Editing an antibody against a MliC family protein

The target is a MliC family protein from Ruegeria, possibly just one domain of it: MTLVRSIAASLILASLGFAATAQIDILSVTFSCEDNTEIPVSYFNATDGSGAAAMVIDGELIAMRQAESGSGVRYISEGAEGTYTLRSKGWDALISYQASGNTAPEQLLLANCTSR

The starting antibody Fv, with each chain numbered sequentially: VH: DVQLQESGPSLVKPSQTLSLTCSVTGDKENQKEWSWIRKFPGNRLEYMGYVNLFGGRGYNPSLKSRISITRDTSKNQYYLDLNSVTTEDTATYYCANDGDEYWGQGTLVTVSA VL: DIVLTQSPATLSVTPGNSVSLSCRASQSVIYALHWYQQKSHESPRLLIKATSERASGIPSRFSGSGSGTDFTLSINSVETEDFGMYFCQQDDEDPVTFGGGTKLEIK

Modelled complex:
Amino acid sequence: MTLVRSIAASLILASLGFAATAQIDILSVTFSCEDNTEIPVSYFNATDGSGAAAMVIDGELIAMRQAESGSGVRYISEGAEGTYTLRSKGWDALISYQASGNTAPEQLLLANCTSR
Amino acid sequence: DVQLQESGPSLVKPSQTLSLTCSVTGDKENQKEWSWIRKFPGNRLEYMGYVNLFGGRGYNPSLKSRISITRDTSKNQYYLDLNSVTTEDTATYYCANDGDEYWGQGTLVTVSA
Amino acid sequence: DIVLTQSPATLSVTPGNSVSLSCRASQSVIYALHWYQQKSHESPRLLIKATSERASGIPSRFSGSGSGTDFTLSINSVETEDFGMYFCQQDDEDPVTFGGGTKLEIK
């Protein structure tokens, strides 16, 4: 019992070291799109490979989660009224929207967005 | 300008691992993605996969159990490992970055007994 | 997988004339349709990204258009340096796929 308590105290300190493993990398850019539209974007990526992003469109903050992508990165918003998709690859990005509903097509909102 | 150069073996035996290095030189901008693409005999191109600056990775599903793409930022290099190769993996291998705007010159790898 | 069918397989043209190259997708591609040029003994070169945006340093005689399943690369007044292979690529859905290519050659 006494030896186990001493070992437990040491293990507790080692376990507290594990609590510092959550790292999030943050990158913020502003994309310049068609018609001089500017879209601020912040990316939040965890060391476990999960990620999120936020962007501002017409003064509205749009929160998104990382989704599977064939190349580059893709972020998809969650919302009852519709879904924004941000796709970025290299310096470029595209923003699309699909309204909720049984036949709503995905529409390209902003093209030729660049962070250069 | 950014320049990419592939290096590695030109001949690999079946069942071995193909390992290639892409070395990146020139003026650095915010490079965001590093990819591998291969061209088979007969001009068929295949996108193999990518790694990005956040450690995100995506692989072609046809390769998912055999492929690994990794990066060493201190050396400005990134790597392709393709396990358990067969003669069907004979191709010219290209590295590319920045949305596939910049490509290396390509390296022919032949898989033969 | 999205299959991209390029036509024609070979296109012969006299320099100074204009051409159009076709890329047809097996299902709709919303915006991530790209065009590459590859000349003999060279690496591929990005020409057009996102259907219609010219990549850096690409002459204005190259243009892209299309939507849905039908996409076109147009070359206005072909120059002798334009001969080679042209590939379309989609990265709208996994896996990223390429077309089989169109060879542009001198008539």
């Amino acid at each position: 019992m006494t030896l186990v308590r001493s070992i437990a105290a040491s293990l507790i300190l080692a376990s507290l070291g594990f609590a510092a493993t959550a790292q999030i990398d943050i990158l913020s850019v502003t994309f310049s799109c068609e018609d001089n539209t500017e879209i601020p974007v912040s990316y939040f990526n965890a060391t476990d490979g999960s990620g999120a992003a936020a962007m501002v469109i017409d003064g509205e903050l749009i929160a998104m989660r990382q989704a599977e992508s064939g190349s580059g990165v893709r972020y998809i918003s969650e919302g009852a009224e519709g879904t924004y998709t941000l796709r970025s690859k290299g310096w470029d990005a595209l923003i699309s929207y699909q309204a909720s509903g049984n036949t709503a097509p995905e529409q390209l909102l902003l093209a030729n967005c660049t962070s250069r | 300008d950014v320049q990419l150069q592939e290096s590695g073996p030109s001949l690999v035996k079946p069942s071995q691992t193909l390992s290639l290095t892409c070395s990146v030189t020139g003026d650095k901008e915010n490079q965001k993605e590093w990819s591998w693409i291969r061209k088979f005999p007969g001009n068929r191109l295949e996108y193999m996969g990518y790694v990005n600056l956040f450690g995100g990775r995506g692989y072609n599903p046809s390769l998912k159990s055999r492929i690994s793409i990794t990066r060493d930022t201190s050396k400005n290099q990134y790597y392709l490992d393709l396990n358990s190769v067969t003669t069907e993996d004979t191709a010219t291998y290209y590295c590319a970055n920045d949305g596939d705007e910049y490509w290396g010159q390509g390296t022919l790898v032949t898989v033969s007994a | 997988d999205i299959v991209l069918t390029q036509s024609p397989a070979t296109l012969s043209v006299t320099p100074g004339n204009s051409v159009s190259l076709s890329c047809r997708a097996s299902q709709s591609v919303i915006y991530a349709l790209h065009w590459y040029q590859q000349k003999s003994h060279e690496s591929p070169r990005l020409l057009i990204k996102a259907t219609s945006e010219r990549a850096s340093g690409i002459p204005s005689r190259f243009s892209g258009s299309g939507s849905g399943t039908d996409f076109t690369l147009s070359i206005n007044s072909v120059e002798t340096e334009d001969f080679g292979m042209y590939f379309c690529q989609q990265d709208d859905e996994d896996p990223v796929t390429f077309g089989g290519g169109t060879k542009l050659e001198i008539k």

All structures and outcomes here are computed predictions, not experimental measurements.

Step 1. How would E to D at light position 93 change the interaction with the target?

Result: It likely wouldn't change it. In CDR-L3, both acids only graze target R74, so the length of this side chain seems to matter little. The starting sequence remains the working design.

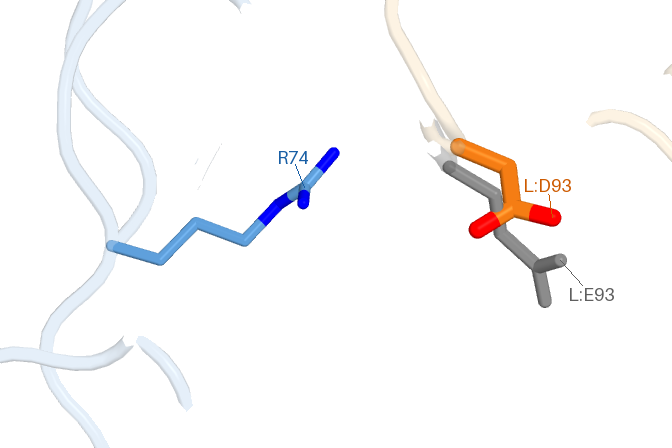
E to D at light 93 near target R74, with the old side chain gray, the new one orange and the target blue. Dashes in these pictures mark polar contacts in a single prediction; a bond that most other predictions lack is treated as absent in the text.

Step 2. Would N to W at heavy position 30 make binding worse or better?

Result: Neither, by prediction. In CDR-H1, the asparagine brushes target W91, while the tryptophan brushes target V29. A large ring that finds little to lie against presumably adds little, and N stays.

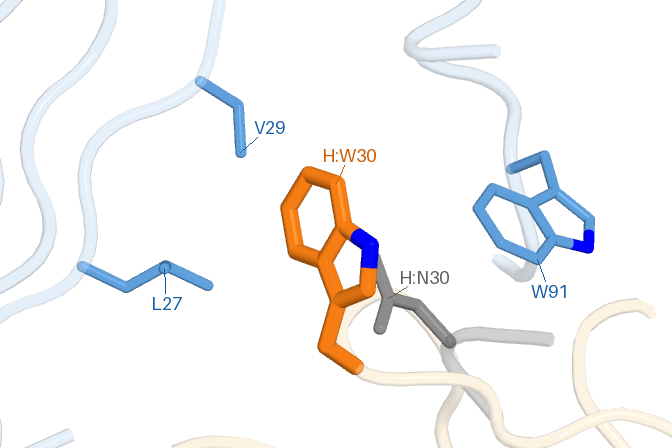
N to W at heavy 30, with target L27, V29 and W91.

Step 3. Is a version with E to D at heavy position 33 a better binder than the working design?

Result: No, they are predicted to be on par. This CDR-H1 glutamate rests against target K89 and hydrogen bonds to the backbone of target G90. The shorter aspartate gives up the packing but keeps the bond, and heavy Y50 gains a bond to the backbone of target S69. Either acid seems to serve, and E stays.

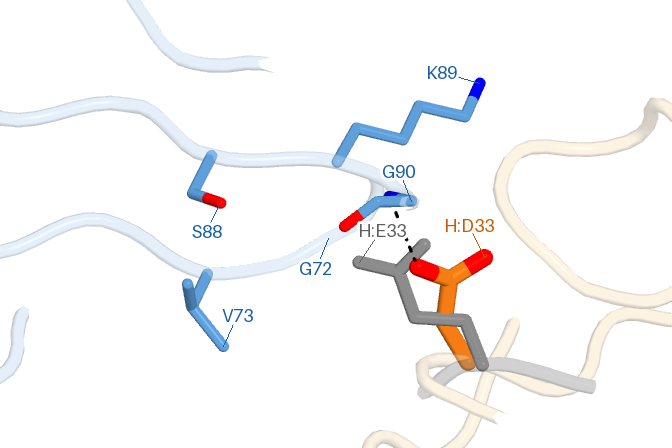
E to D at heavy 33, with target K89, G90 and their neighbors.

Step 4. Can we order E to S at heavy position 33 without worrying about losing binding?

Result: No, binding likely drops. The variant cannot be placed reliably on the target, so its contacts are unknown. Serine is short and uncharged, and may be unable to replace an acid beside target K89 and G90. We keep E.

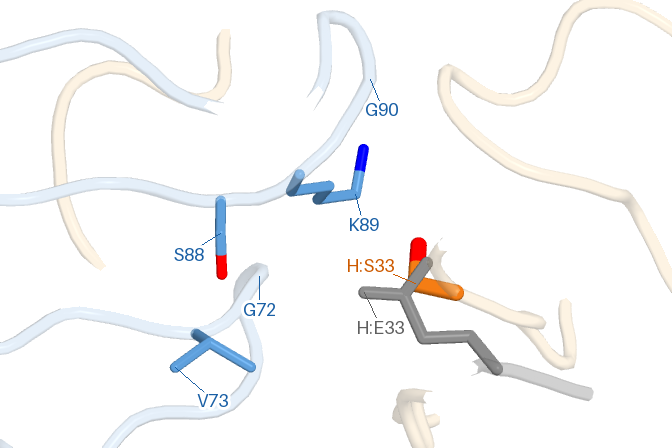
E to S at heavy 33, with target K89, G90 and their neighbors.

Step 5. What would D to S at light position 91 do to the interaction?

Result: It is predicted to strengthen it greatly. The CDR-L3 aspartate makes a salt bridge with target K89 and a hydrogen bond to target S71, whereas serine only skims target V73 and K89. But the antibody shifts. Light Q89 now hydrogen bonds to target K89, light H34 packs against that lysine, and light I30 meets target R87. Heavy E33 loses its packing with target K89, and heavy Y47 and Y50 lose theirs with target S71.

Why might giving up a salt bridge help? Burying a charge costs it its water, and in the starting design heavy D100 already pairs with the same lysine. A small neutral residue may allow a better fit around it. The edit enters the working design.

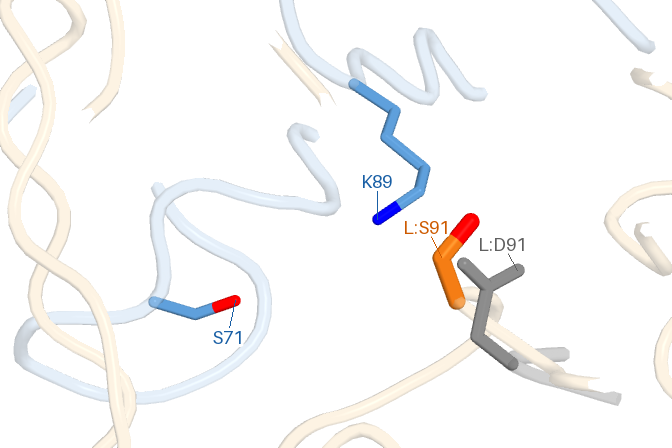
D to S at light 91, with target S71 and K89.

Step 6. Hypothetically, does A to M at light position 32 leave us with a worse binder or a better one?

Result: Better, in the model. The CDR-L1 alanine scarcely reaches target R87 and L94, while methionine packs against both. Its long, flexible, nonpolar chain plausibly fills space between the leucine and the arginine's hydrocarbon stem. The antibody shifts again: heavy Y50 moves its hydrogen bond from the backbone of target G72 to that of G70 and settles against target G70 and S71. Light I30 lets go of target E106, and light A50 of target L94. We carry M forward.

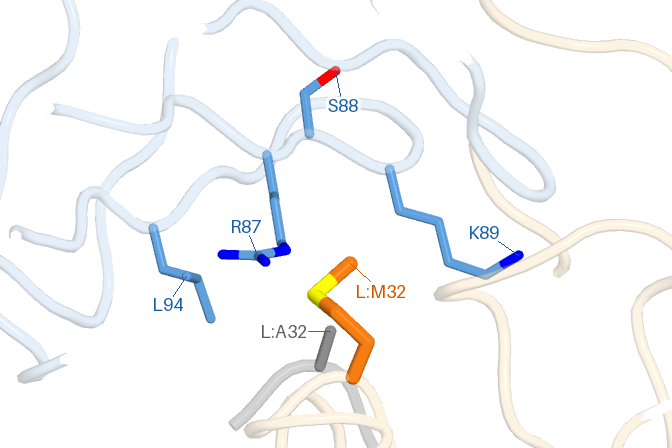
A to M at light 32, with target R87, S88, K89 and L94.

Step 7. Does D to E at light position 92 give a better binder than the working design?

Result: Yes, it is predicted to be the better binder. Both CDR-L3 acids form salt bridges with target R74 and R87, and both use their backbone to hydrogen bond with target G70 and R74. The contacts therefore don't explain the gain, though glutamate's extra reach may ease the approach to the arginines. E joins the working design.

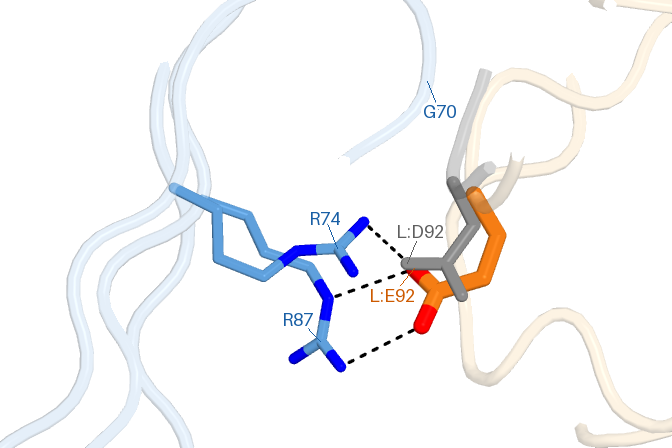
D to E at light 92, with target G70, R74 and R87.

Step 8. Could we safely order S to D at light position 91, restoring the original residue?

Result: No, predicted binding falls sharply. Serine now nestles against target K89. Aspartate recovers its salt bridge there and its hydrogen bond to target S71, and adds a backbone bond to target G70. Several packing contacts appear elsewhere, while light K49 loses its packing with target D92 and light V96 with target S71. The richer set of bonds is misleading, perhaps because they don't repay the cost of burying the charge. S stays.

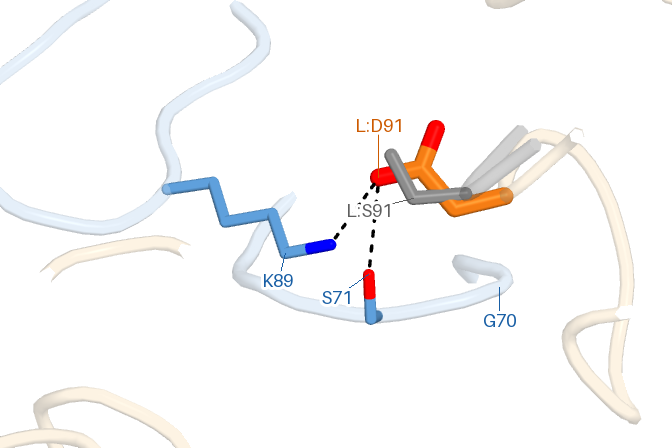
S to D at light 91, with target G70, S71 and K89.

Step 9. How would E to I at light position 53 affect the interaction?

Result: It likely makes little difference. The CDR-L2 glutamate leans on target N112 but sits near the like charge of target D92. Isoleucine keeps the packing and removes that repulsion. Elsewhere, heavy N52 gains a bond to the backbone of target G72, and light M32 slips off target L94. The gains and loss may cancel, and we keep E.

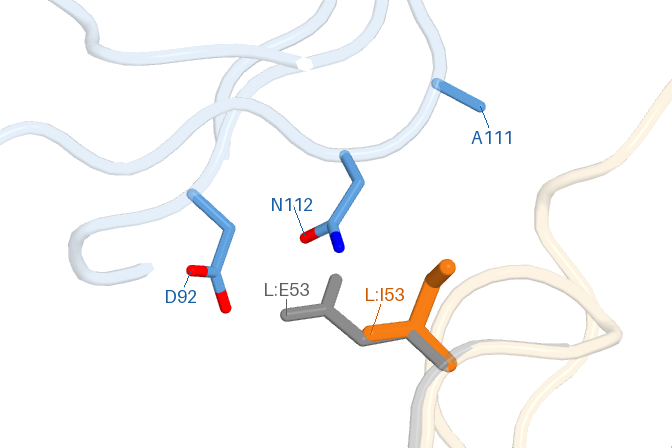
E to I at light 53, with target D92, A111 and N112.

Step 10. Suppose we make E to H at heavy position 33: is binding worse or better?

Result: Much worse, by prediction. Glutamate bonds to the backbone of target G90, but histidine bonds to that of target S71. Heavy Y50 and light E92 both lose their hydrogen bonds to target G70, and heavy N52 leaves target V73. With aspartate tolerated and serine not, this position appears to want an acid. E stays.

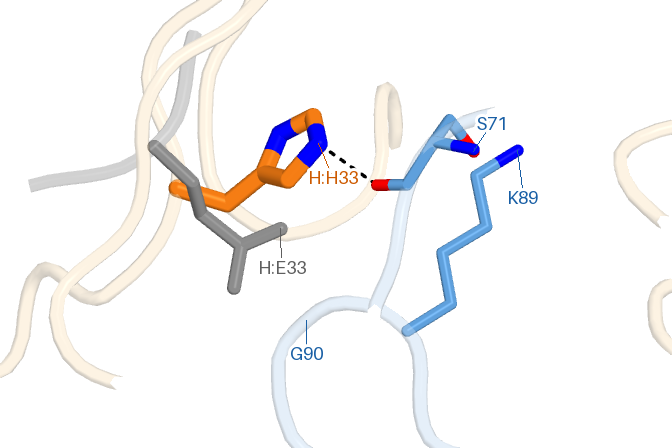
E to H at heavy 33, with target S71, K89 and G90.

Step 11. Would a version with Q to F at heavy position 31 outdo the working design?

Result: No, it is predicted to be a far poorer binder. Neither residue holds a steady contact with the target, so the effect is probably indirect, perhaps through the shape of CDR-H1. Heavy Y50 loses its hold on target G70, and heavy N52 on target V73. New contacts with target W91, G72 and G70 from other residues apparently don't compensate. We keep Q.

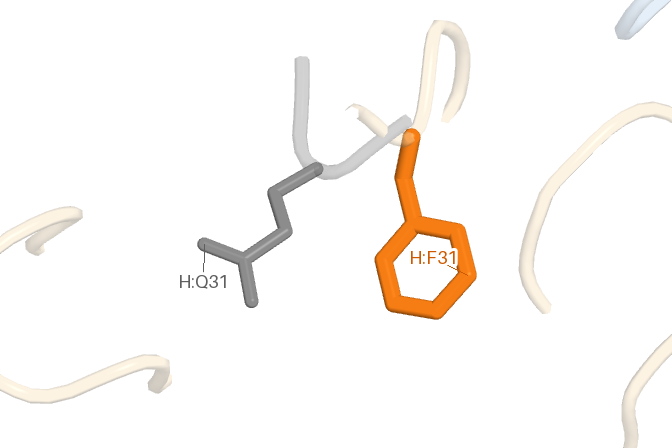
Q to F at heavy 31, with no target residue close enough to draw.

Step 12. Can we order E to R at light position 92 and count on keeping binding?

Result: No, binding is expected to drop steeply. The salt bridges to target R74 and R87 vanish, as does the backbone bond to target G70. The arginine finds target E106 and a backbone-mediated bond to target R87, but its positive charge now lies close to R87's own. The antibody shifts, and heavy Y50, N52 and F54 all lose contacts, though others form at target K89 and W91. Charge reversal is the likely cause, and E stays.

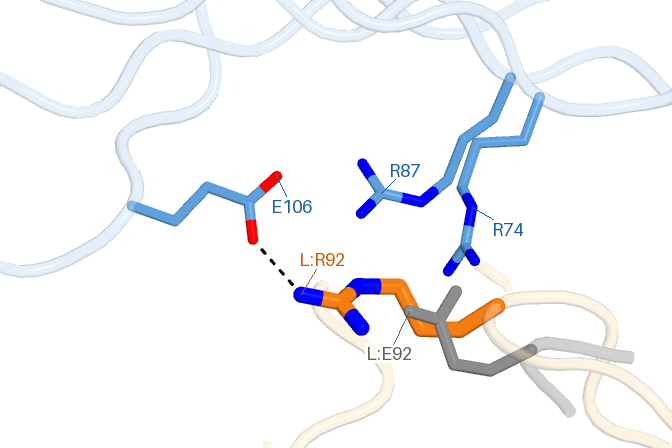
E to R at light 92, with target R74, R87 and E106.

Step 13. How would E to F at heavy position 101 alter the interaction?

Result: It is predicted to weaken it greatly. This CDR-H3 glutamate forms a salt bridge with target R116, and with phenylalanine no dependable binding arrangement emerges. The lost charge pair may be responsible, although the bulky ring could also disturb the loop. We keep E.

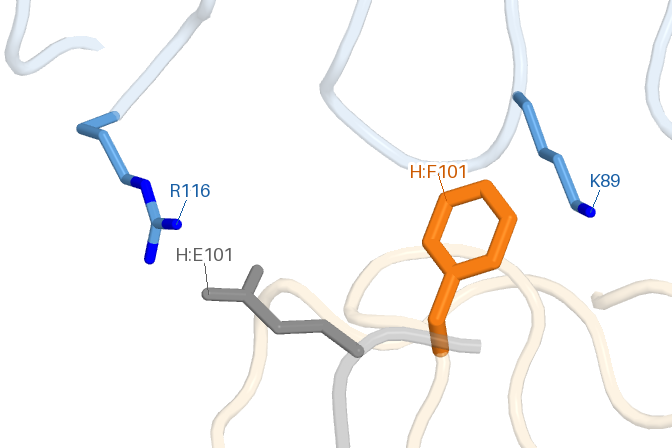
E to F at heavy 101, with target K89 and R116.

Step 14. Would D to G at heavy position 100 help binding or hurt it?

Result: It is expected to hurt it badly. In the working design, this CDR-H3 aspartate supplies the salt bridge to target K89. Glycine has no side chain to offer and may loosen the loop, and the modelled complex becomes too uncertain to read. D stays.

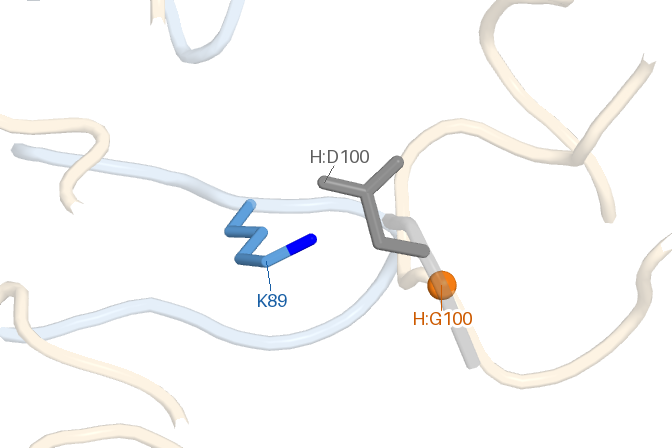
D to G at heavy 100, with target K89.

Step 15. Is the version with N to M at heavy position 30 an improvement on the working design?

Result: No, their predicted binding is comparable. Asparagine by now packs against target W91, which methionine touches only lightly. Like the tryptophan earlier, this suggests a tolerant position at the edge of the interface. We keep N.

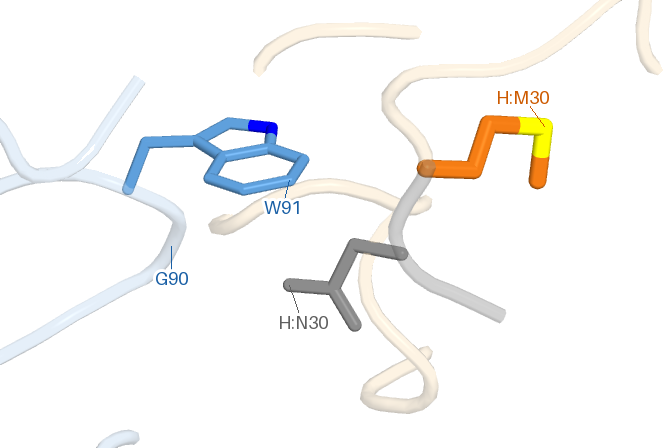
N to M at heavy 30, with target G90 and W91.

Step 16. Could we order Y to P at heavy position 50 without risking binding?

Result: No, a large loss is predicted. The CDR-H2 tyrosine lies against target G70 and S71 and hydrogen bonds to the G70 backbone, a good use of a flat ring on a loop with almost no side chains. Proline makes no lasting contact and may distort the antibody's own backbone. The complex rearranges: light S91 and V96 pick up target G70, but heavy E33 loses target G90, and heavy N52 and F54 lose target V73. Y stays.

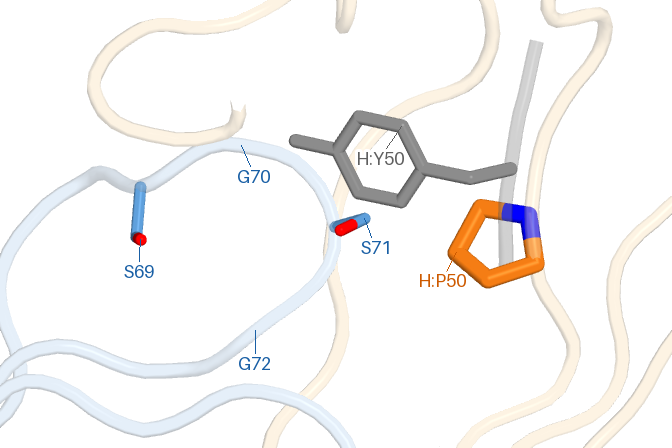
Y to P at heavy 50, with target S69, G70, S71 and G72.

Step 17. What would S to Y at light position 91 do to the interaction?

Result: It would weaken it greatly, according to the model. Both residues pack against target K89, so the contacts alone give no explanation. The ring may crowd the lysine's surroundings. Taken with the aspartate, this suggests the site prefers something both small and neutral. We keep S.

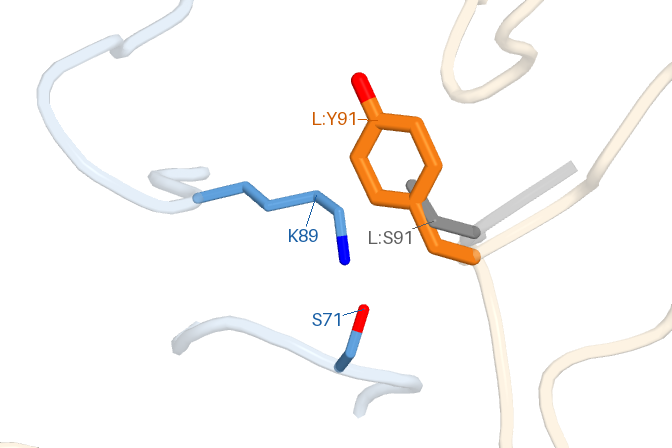
S to Y at light 91, with target S71 and K89.

Step 18. Hypothetically, would D to W at heavy position 100 make binding worse or better?

Result: Far worse, by prediction, and the variant has no trustworthy placement on the target. Tryptophan cannot replace aspartate's salt bridge to target K89. Since the smallest and largest residues both fare badly here, the missing negative charge is the simplest inference. D stays.

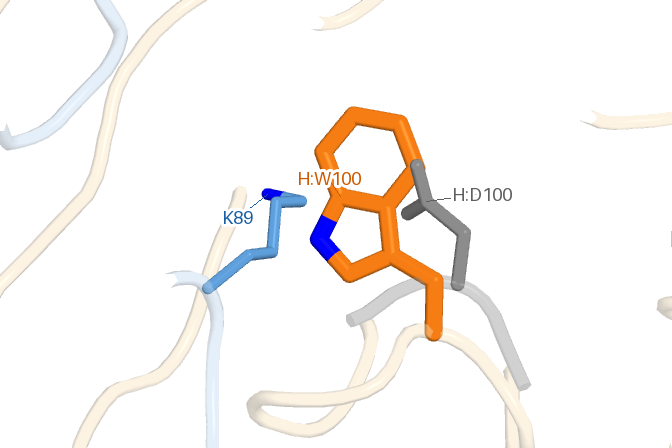
D to W at heavy 100, with target K89.

The best design overall carries the light chain edits D to S at position 91, A to M at position 32 and D to E at position 92. It is predicted to bind far better than the start, and its interface is modelled with confidence.

Its sequence is: VH: DVQLQESGPSLVKPSQTLSLTCSVTGDKENQKEWSWIRKFPGNRLEYMGYVNLFGGRGYNPSLKSRISITRDTSKNQYYLDLNSVTTEDTATYYCANDGDEYWGQGTLVTVSA VL: DIVLTQSPATLSVTPGNSVSLSCRASQSVIYMLHWYQQKSHESPRLLIKATSERASGIPSRFSGSGSGTDFTLSINSVETEDFGMYFCQQSEEDPVTFGGGTKLEIK

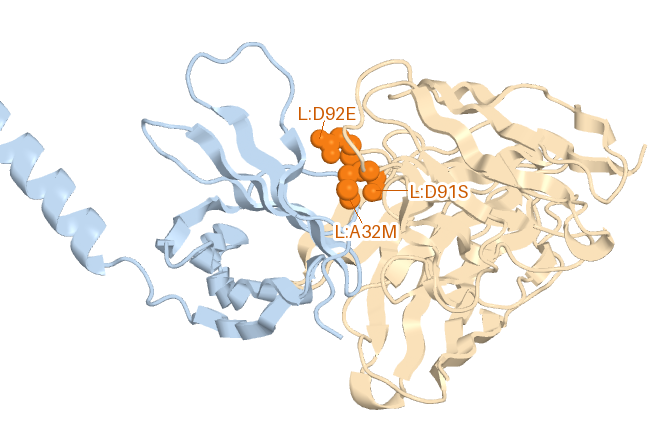
The final complex, with the target pale blue, the antibody pale orange and the side chains that differ from the start as orange spheres.

What, then, does this target want? The predictions favor well-placed acids facing its basic residues: heavy D100 for target K89, heavy E101 for target R116, and light E92, in preference to aspartate, for target R74 and R87. They also favor an acid at heavy 33, by the backbone of target G90. At light 91, however, they favor a small neutral serine, with light Q89 hydrogen bonding to target K89 nearby.

For packing, they favor methionine at light 32 against target R87 and L94, and tyrosine at heavy 50 along the target's G70 and S71 loop. Heavy F54 covers target L27, Y43, N45 and V73, and light K49 pairs with target D92, though neither was edited. Heavy 30, light 53 and light 93 tolerate the replacements tried.

The predictions argue against removing the acids at heavy 33, 100 and 101, a positive charge at light 92, an acid or a large ring at light 91, and proline at heavy 50. They also disfavor phenylalanine at heavy 31, even though that position makes no steady contact with the target.